The nanobody covered a mostly helical surface of the bacterial endoribonuclease YbeY, where many glutamates lay among leucine, isoleucine, valine and histidine side chains, with a few loop residues completing the site. All structures and binding changes described here came from a computational model that evaluated predicted interfaces, and none was measured.

Target sequence: MEVTVQDRQKRQRISPRDVRRMAERILGALGLQDRELSVLLVDDDEIRELNRRYLGRDRPTNVIAFPMEGPHPRPLGDVVISTETAEREAEEGGISLKEEVALLLAHGILHLLGYDHERGPEEARRMEEEEERLVKVALSP

Starting nanobody, numbered sequentially along the chain and not by an antibody scheme: QLQLVESGGGLVQAGGSMRLSCAASRNILFKTLGWHRQAPGKQRELVAKIVGERPDYADSVKGRFTISRDNTKNTVYLQMNSLKVEDTAVYYCAAGGRLSPYPYWGQGTQVTVSS

In the starting binder's CDR1, Arg26 and Lys31 formed salt bridges with target glutamates, while Leu29 and Phe30 rested on target Ile95. In CDR3, Arg98 paired with target Glu100, Leu99 lay against target Leu103 and His107, and Tyr102 and Tyr104 covered the target stretch from Gly120 to Glu128. This design was the first template, meaning the best design so far, from which a variant was made and against which it was judged.

The first variant changed Arg54 to Tyr in CDR2, where the arginine only grazed target Glu92. It was a poorer predicted binder, and the model could not place it reliably. Losing a positive charge near an acidic patch or adding a ring may have mattered, but so faint a contact explained little.

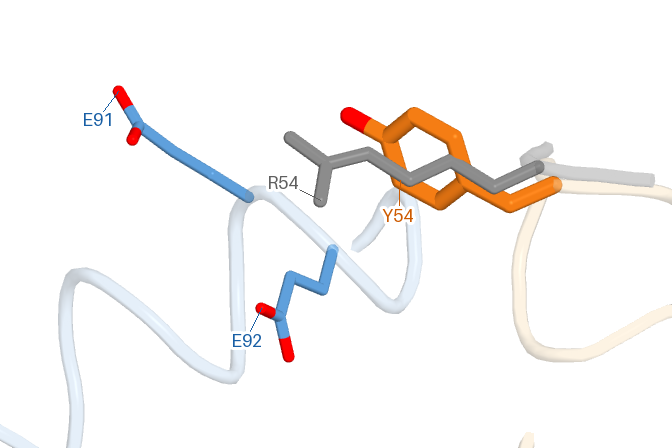
Arg54 to Tyr beside target Glu91 and Glu92, with the old side chain in gray, the new one in orange and target residues in blue. Only one of the repeated predictions is pictured each time, with dashes for its possible hydrogen bonds; a bond that most other predictions lack is treated as absent in the text.

Leu29 to Lys altered a CDR1 residue that leaned on target Ile95. The calculation favored it, and it became the template. The lysine kept the Ile95 contact and added a salt bridge to target Glu99, while binder Arg26 gained packing against target Glu132. Lysine probably suited this spot because its methylene chain could cover the isoleucine while its charged tip reached the acid.

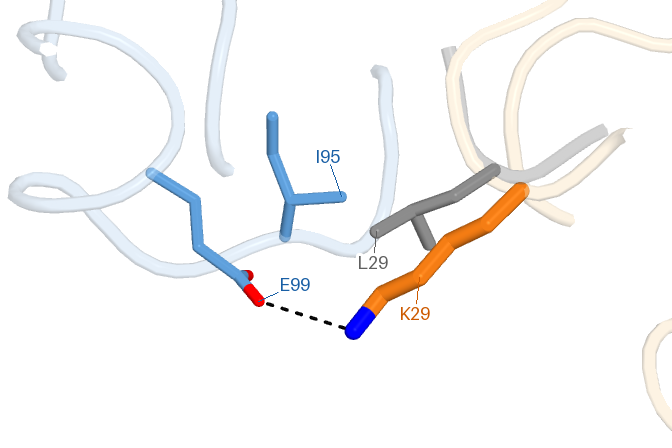
Leu29 to Lys with target Ile95 and Glu99.

Lys29 to Tyr then replaced that lysine, with its contacts to target Ile95 and Glu99. Predicted binding was about the same, and the template kept lysine. The tyrosine lay against both target residues and hydrogen-bonded to Glu99, suggesting that a nonpolar body with a polar tip served here, with or without a charge.

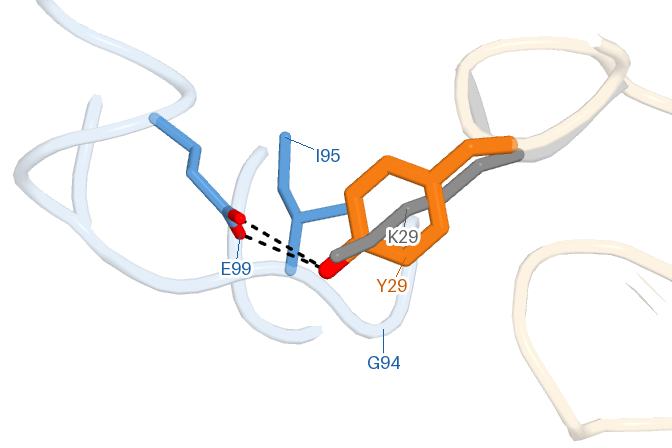
Lys29 to Tyr with target Gly94, Ile95 and Glu99.

Nearby in CDR1, Lys31 to Leu removed a salt bridge to target Glu128. The score scarcely moved, and the substitution was not kept. Leucine only brushed Glu128 and several CDR3 contacts lapsed, but binder Arg26 picked up a salt bridge to Glu128, and binder Pro101 and Pro103 met target Ala124 and Arg125. These shifts may have offset the loss.

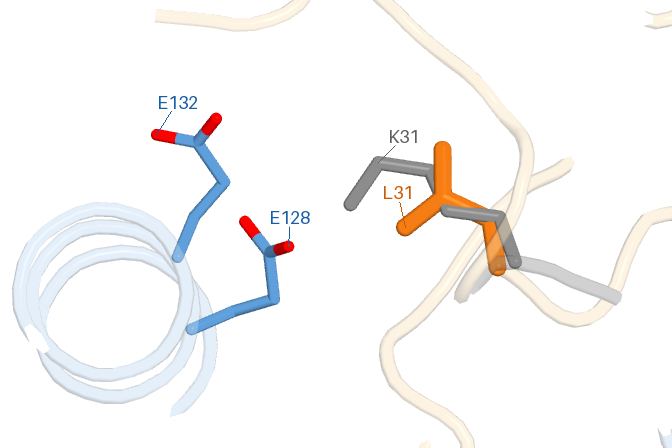
Lys31 to Leu with target Glu128 and Glu132.

Gly52 to Arg put a long, charged side chain in CDR2, where glycine had skimmed target Glu92, Gly93 and Gly94. The predicted loss was large, and no dependable pose emerged. Although the charge complemented the nearby glutamates, there was probably too little room for an arginine so close to the target backbone.

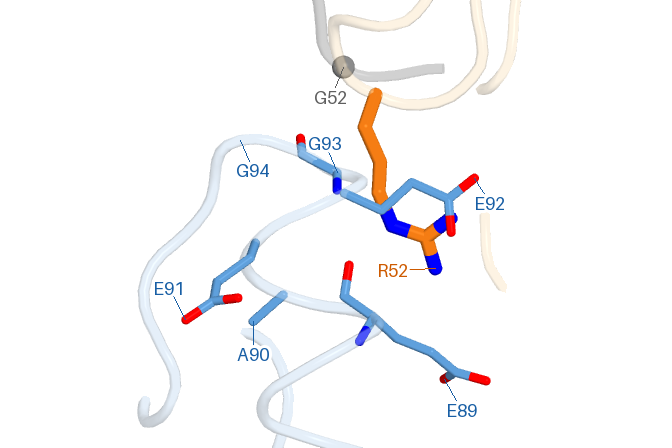
Gly52 to Arg, laid onto the template's pose, with target Glu89 through Gly94.

The next variant combined Gly52 to Ala with Arg98 to Thr. The glycine lay just within reach of target Glu92 to Gly94, while the arginine formed a salt bridge with target Glu100 and a hydrogen bond to the backbone of target Glu89. The pair was strongly disfavored by the calculation, and its binding mode was uncertain. Crowding at position 52, loss of the arginine's polar contacts, or both could have been responsible.

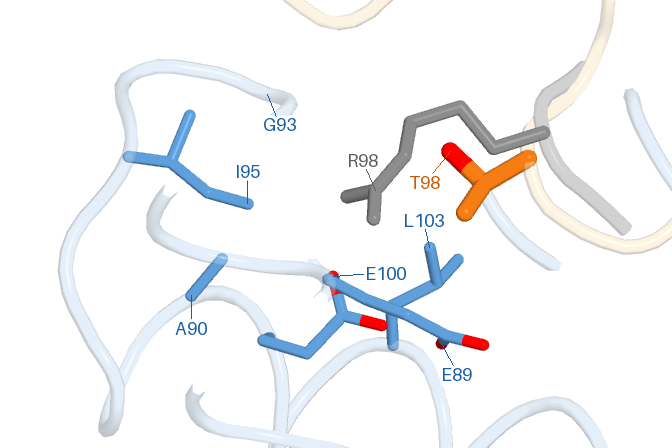
Arg98 to Thr with target residues including Glu89, Ile95 and Glu100.

Arg26 to Ala came with Gly52 to Lys. In the template, Arg26 bridged to target Glu129 and Glu132, and Gly52 lightly met the target around Gly93. This variant was far inferior by the score and could not be positioned with confidence. Lysine may have been too large at position 52, as arginine seemed to be, but the cost of the missing salt bridges could not be separated out.

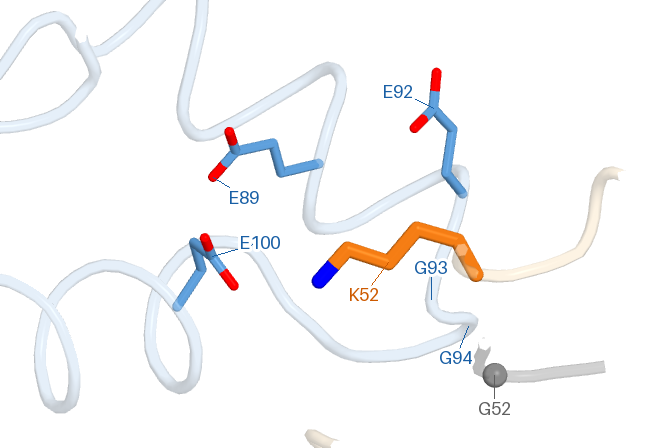
Gly52 to Lys with target residues including Glu92, Gly93 and Gly94.

Phe30 to Val and Gly96 to Asn were made together. The phenylalanine had covered target Ile95, Glu99 and Val135, and the CDR3 glycine had marginal contact with target Glu128. The combination was expected to reduce affinity sharply, and it yielded no trustworthy complex. Valine was plausibly too short to span the patch under the ring, though the asparagine may also have disturbed CDR3.

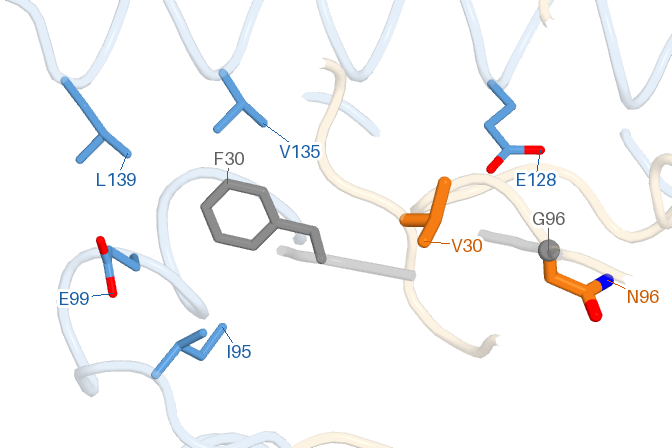
Phe30 to Val and Gly96 to Asn, laid onto the template's pose, with target residues including Ile95, Glu99, Glu128 and Val135.

Arg26 to Glu reversed the charge facing target Glu129 and Glu132, while Gly52 to Thr added a branched side chain beside target Glu92 to Gly94. A large predicted loss followed, with the pose unresolved. Charge repulsion and crowding were both reasonable explanations. Each variant that replaced binder Gly52 fared badly, although only the arginine was tested alone.

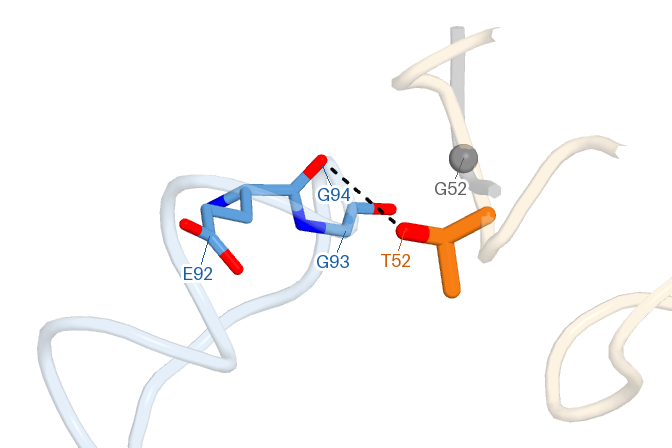
Gly52 to Thr with target Glu92, Gly93 and Gly94.

Arg98 to Ala, on its own, removed the binder side chain that engaged target Glu100 and the Glu89 backbone. The result was a much poorer predicted binder with no well-defined placement. The arginine therefore appeared to be an anchor, its guanidinium group supplying both charge pairing and hydrogen bonding. Its loss could also have sufficed to explain the earlier variant with threonine here.

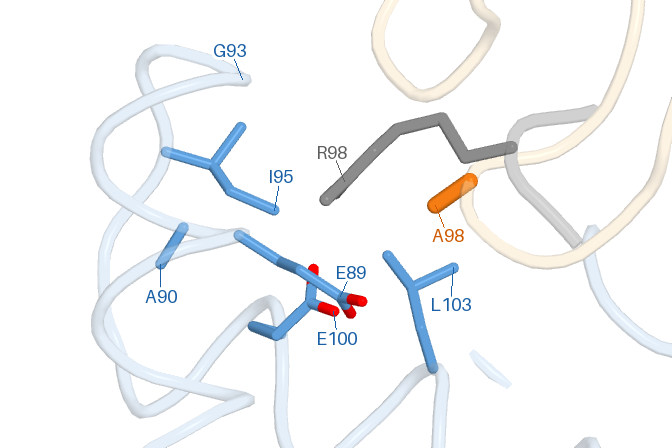
Arg98 to Ala with target residues including Glu89, Glu100 and Leu103.

Still on the Lys29 template, Ser100 to Tyr was paired with Tyr102 to Ser in CDR3. The serine had grazed target His117, Ala124 and Glu128, and the tyrosine had lain over target Gly120, Pro121 and Ala124. The calculation disfavored the exchange. Tyr100 packed against target His107, His117, Ala124, Glu128 and Glu131 and hydrogen-bonded to Glu131, but Ser102 held no lasting contact. Binder Leu99 also lost its packing on target Leu103, as did Arg26 on target Glu132. The new ring's many contacts apparently did not repay what was lost around it.

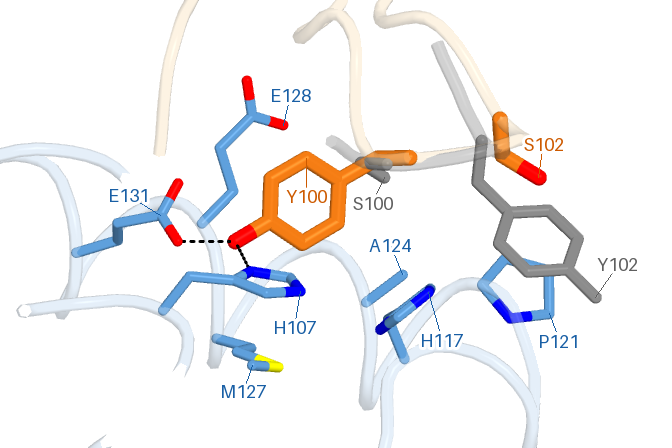
Ser100 to Tyr and Tyr102 to Ser with target residues including His107, Pro121, Ala124 and Glu131.

Gly96 to His and Leu99 to Phe changed a glycine at the fringe of target Glu128 and a leucine that sat on target Leu103 and His107, its backbone hydrogen-bonded to target His117. The variant was superior by the score, and both substitutions entered the template. Phe99 retained the leucine's contacts and extended to target Leu104 and Glu131, whereas His96 found no steady partner. Better filling of this largely nonpolar site by the ring was the likeliest reason, but an effect of histidine on loop shape could not be excluded.

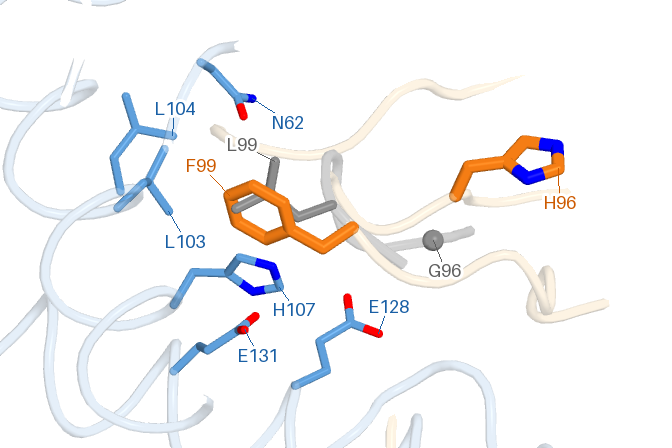
Leu99 to Phe and Gly96 to His with target residues including Leu103, Leu104, His107, Glu128 and Glu131.

Tyr104 to Ser removed a CDR3 ring that rested on target Arg125 and Glu128 and hydrogen-bonded to the latter. Expected affinity was essentially unchanged, and the template stayed as it was. Serine made no persistent contact, so the tyrosine's interactions seemed to contribute little overall.

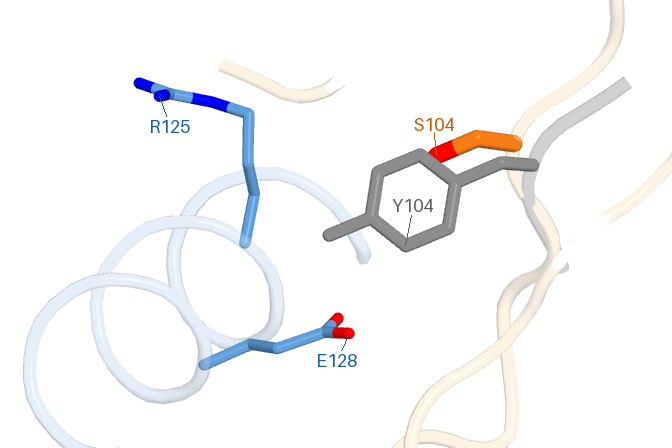
Tyr104 to Ser with target Arg125 and Glu128.

Pro101 to Asn replaced a CDR3 residue in glancing contact with target His117. The calculation showed no real preference, and proline was retained. The asparagine did not settle against the target, and a backbone hydrogen bond from binder Gln1 to target Glu129 disappeared. The loop apparently did not depend on proline's rigidity.

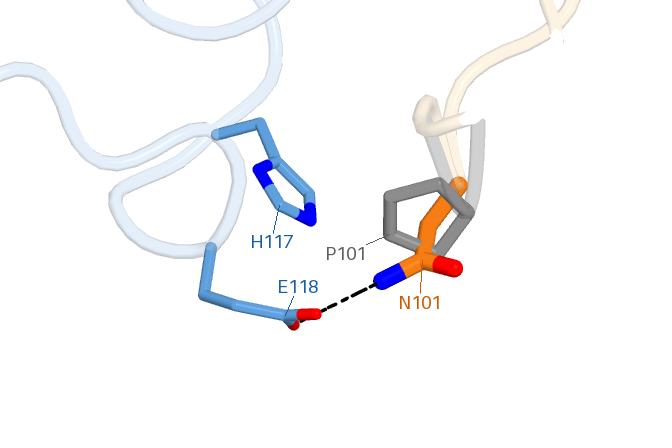
Pro101 to Asn with target His117 and Glu118.

Arg54 to Asn was combined with Tyr104 to Arg. The original arginine only brushed target Glu91 and Glu92, while the tyrosine engaged target Arg125 and Glu128. This variant scored about level with the template and was not carried forward. Asn54 hydrogen-bonded to the backbone of target Glu92. Arg104 formed a salt bridge with target Glu129 but also lay against the positively charged target Arg125, so attraction and repulsion may have cancelled.

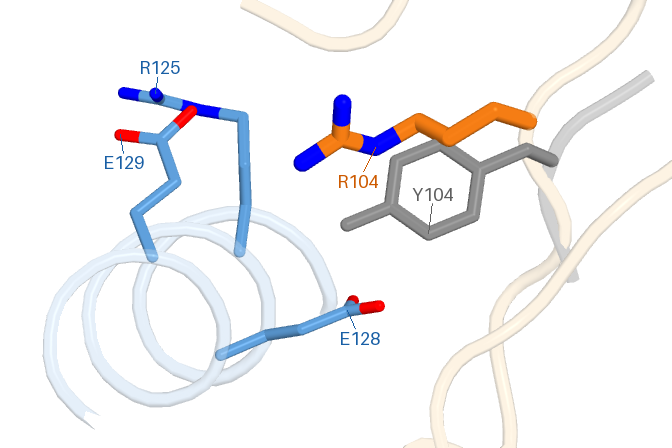
Tyr104 to Arg with target Arg125, Glu128 and Glu129.

Another variant joined Arg54 to Tyr, at the edge of target Glu91 and Glu92, with Phe99 to Ser, where the ring had contacted target Leu103, Leu104, His107 and Glu131. It was far inferior by the score. Tyr54 packed against Glu92, but Ser99 hardly reached target His107 and His117, and the backbone hydrogen bonds from binder positions 1 and 99 were gone. Emptying the nonpolar site probably cost much, although Tyr54 had been unfavorable alone and may have shared the blame.

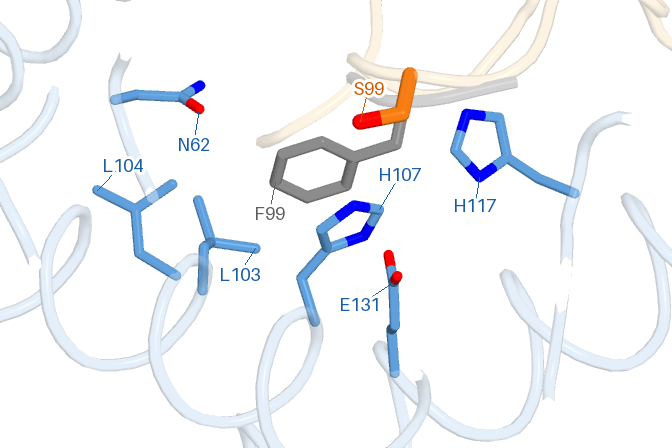
Phe99 to Ser with target residues including Leu103, Leu104, His107 and His117.

Gly97 to Tyr and Ser100 to Asn enlarged two CDR3 residues that had only light contact with target Glu128, the serine also skimming target His117 and Ala124. The pair was expected to enhance affinity and was adopted. Tyr97 lay against target Leu103, Glu128 and Glu131 and hydrogen-bonded to Glu131, while Asn100 met Ala124 and hydrogen-bonded to Glu128. Binder Arg26 gained packing on target Glu129, and Phe99 gave up its Glu131 contact and its backbone bond to His117. The new side chains probably used vacant space while offering donors to the glutamates, this time with binder Tyr102 left in place. Neither was tested alone.

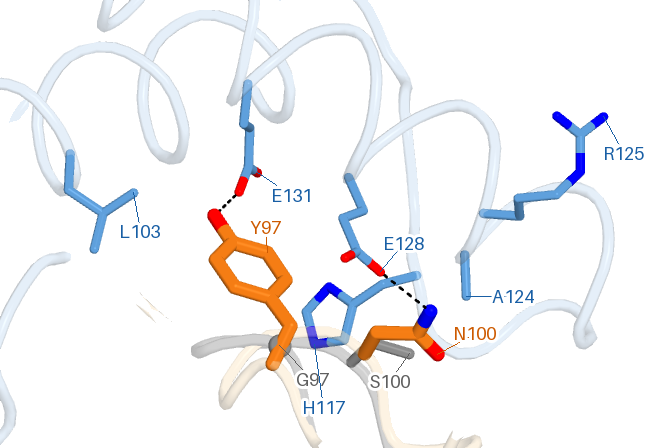
Gly97 to Tyr and Ser100 to Asn with target residues including Leu103, Ala124, Glu128 and Glu131.

That variant ranked best overall. It differed from the start by Leu29 to Lys, Gly96 to His, Gly97 to Tyr, Leu99 to Phe and Ser100 to Asn, and it was a far better predicted binder, with a confidently modelled interface.

Final sequence: QLQLVESGGGLVQAGGSMRLSCAASRNIKFKTLGWHRQAPGKQRELVAKIVGERPDYADSVKGRFTISRDNTKNTVYLQMNSLKVEDTAVYYCAAHYRFNPYPYWGQGTQVTVSS

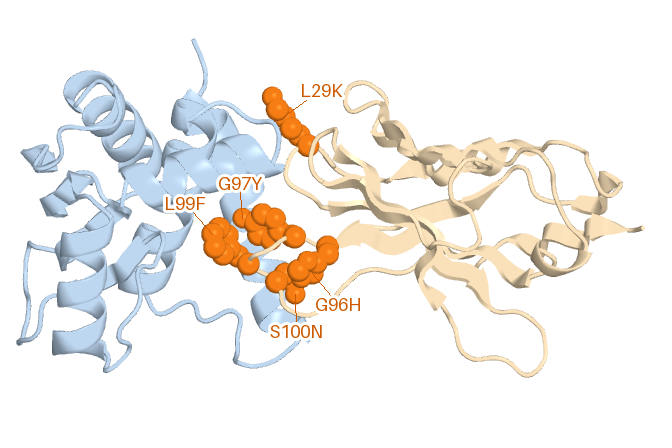
The whole final complex, with the target in pale blue, the binder in pale orange and the side chains that differ from the start as orange spheres.

On this target, the predictions favored a binder that covered the nonpolar patches and met the surrounding glutamates with positive charges or hydrogen-bond donors. The clearest needs were arginine at binder position 98, facing target Glu89 and Glu100, and a long side chain with a polar tip, lysine or tyrosine, at 29, facing target Glu99. Paired substitutions supported phenylalanine at 99 against target Leu104 and His107, and tyrosine at 97 with asparagine at 100 against target Glu131 and Glu128. They also argued, less directly, for keeping binder Arg26, Phe30 and Tyr102. Binder positions 31, 101 and 104 tolerated the replacements tried, and 54 accepted asparagine in a pair. The predictions counselled against adding a side chain at 52, shortening Arg98, placing tyrosine at 54, or trading the rings at 30, 99 and 102 for small residues.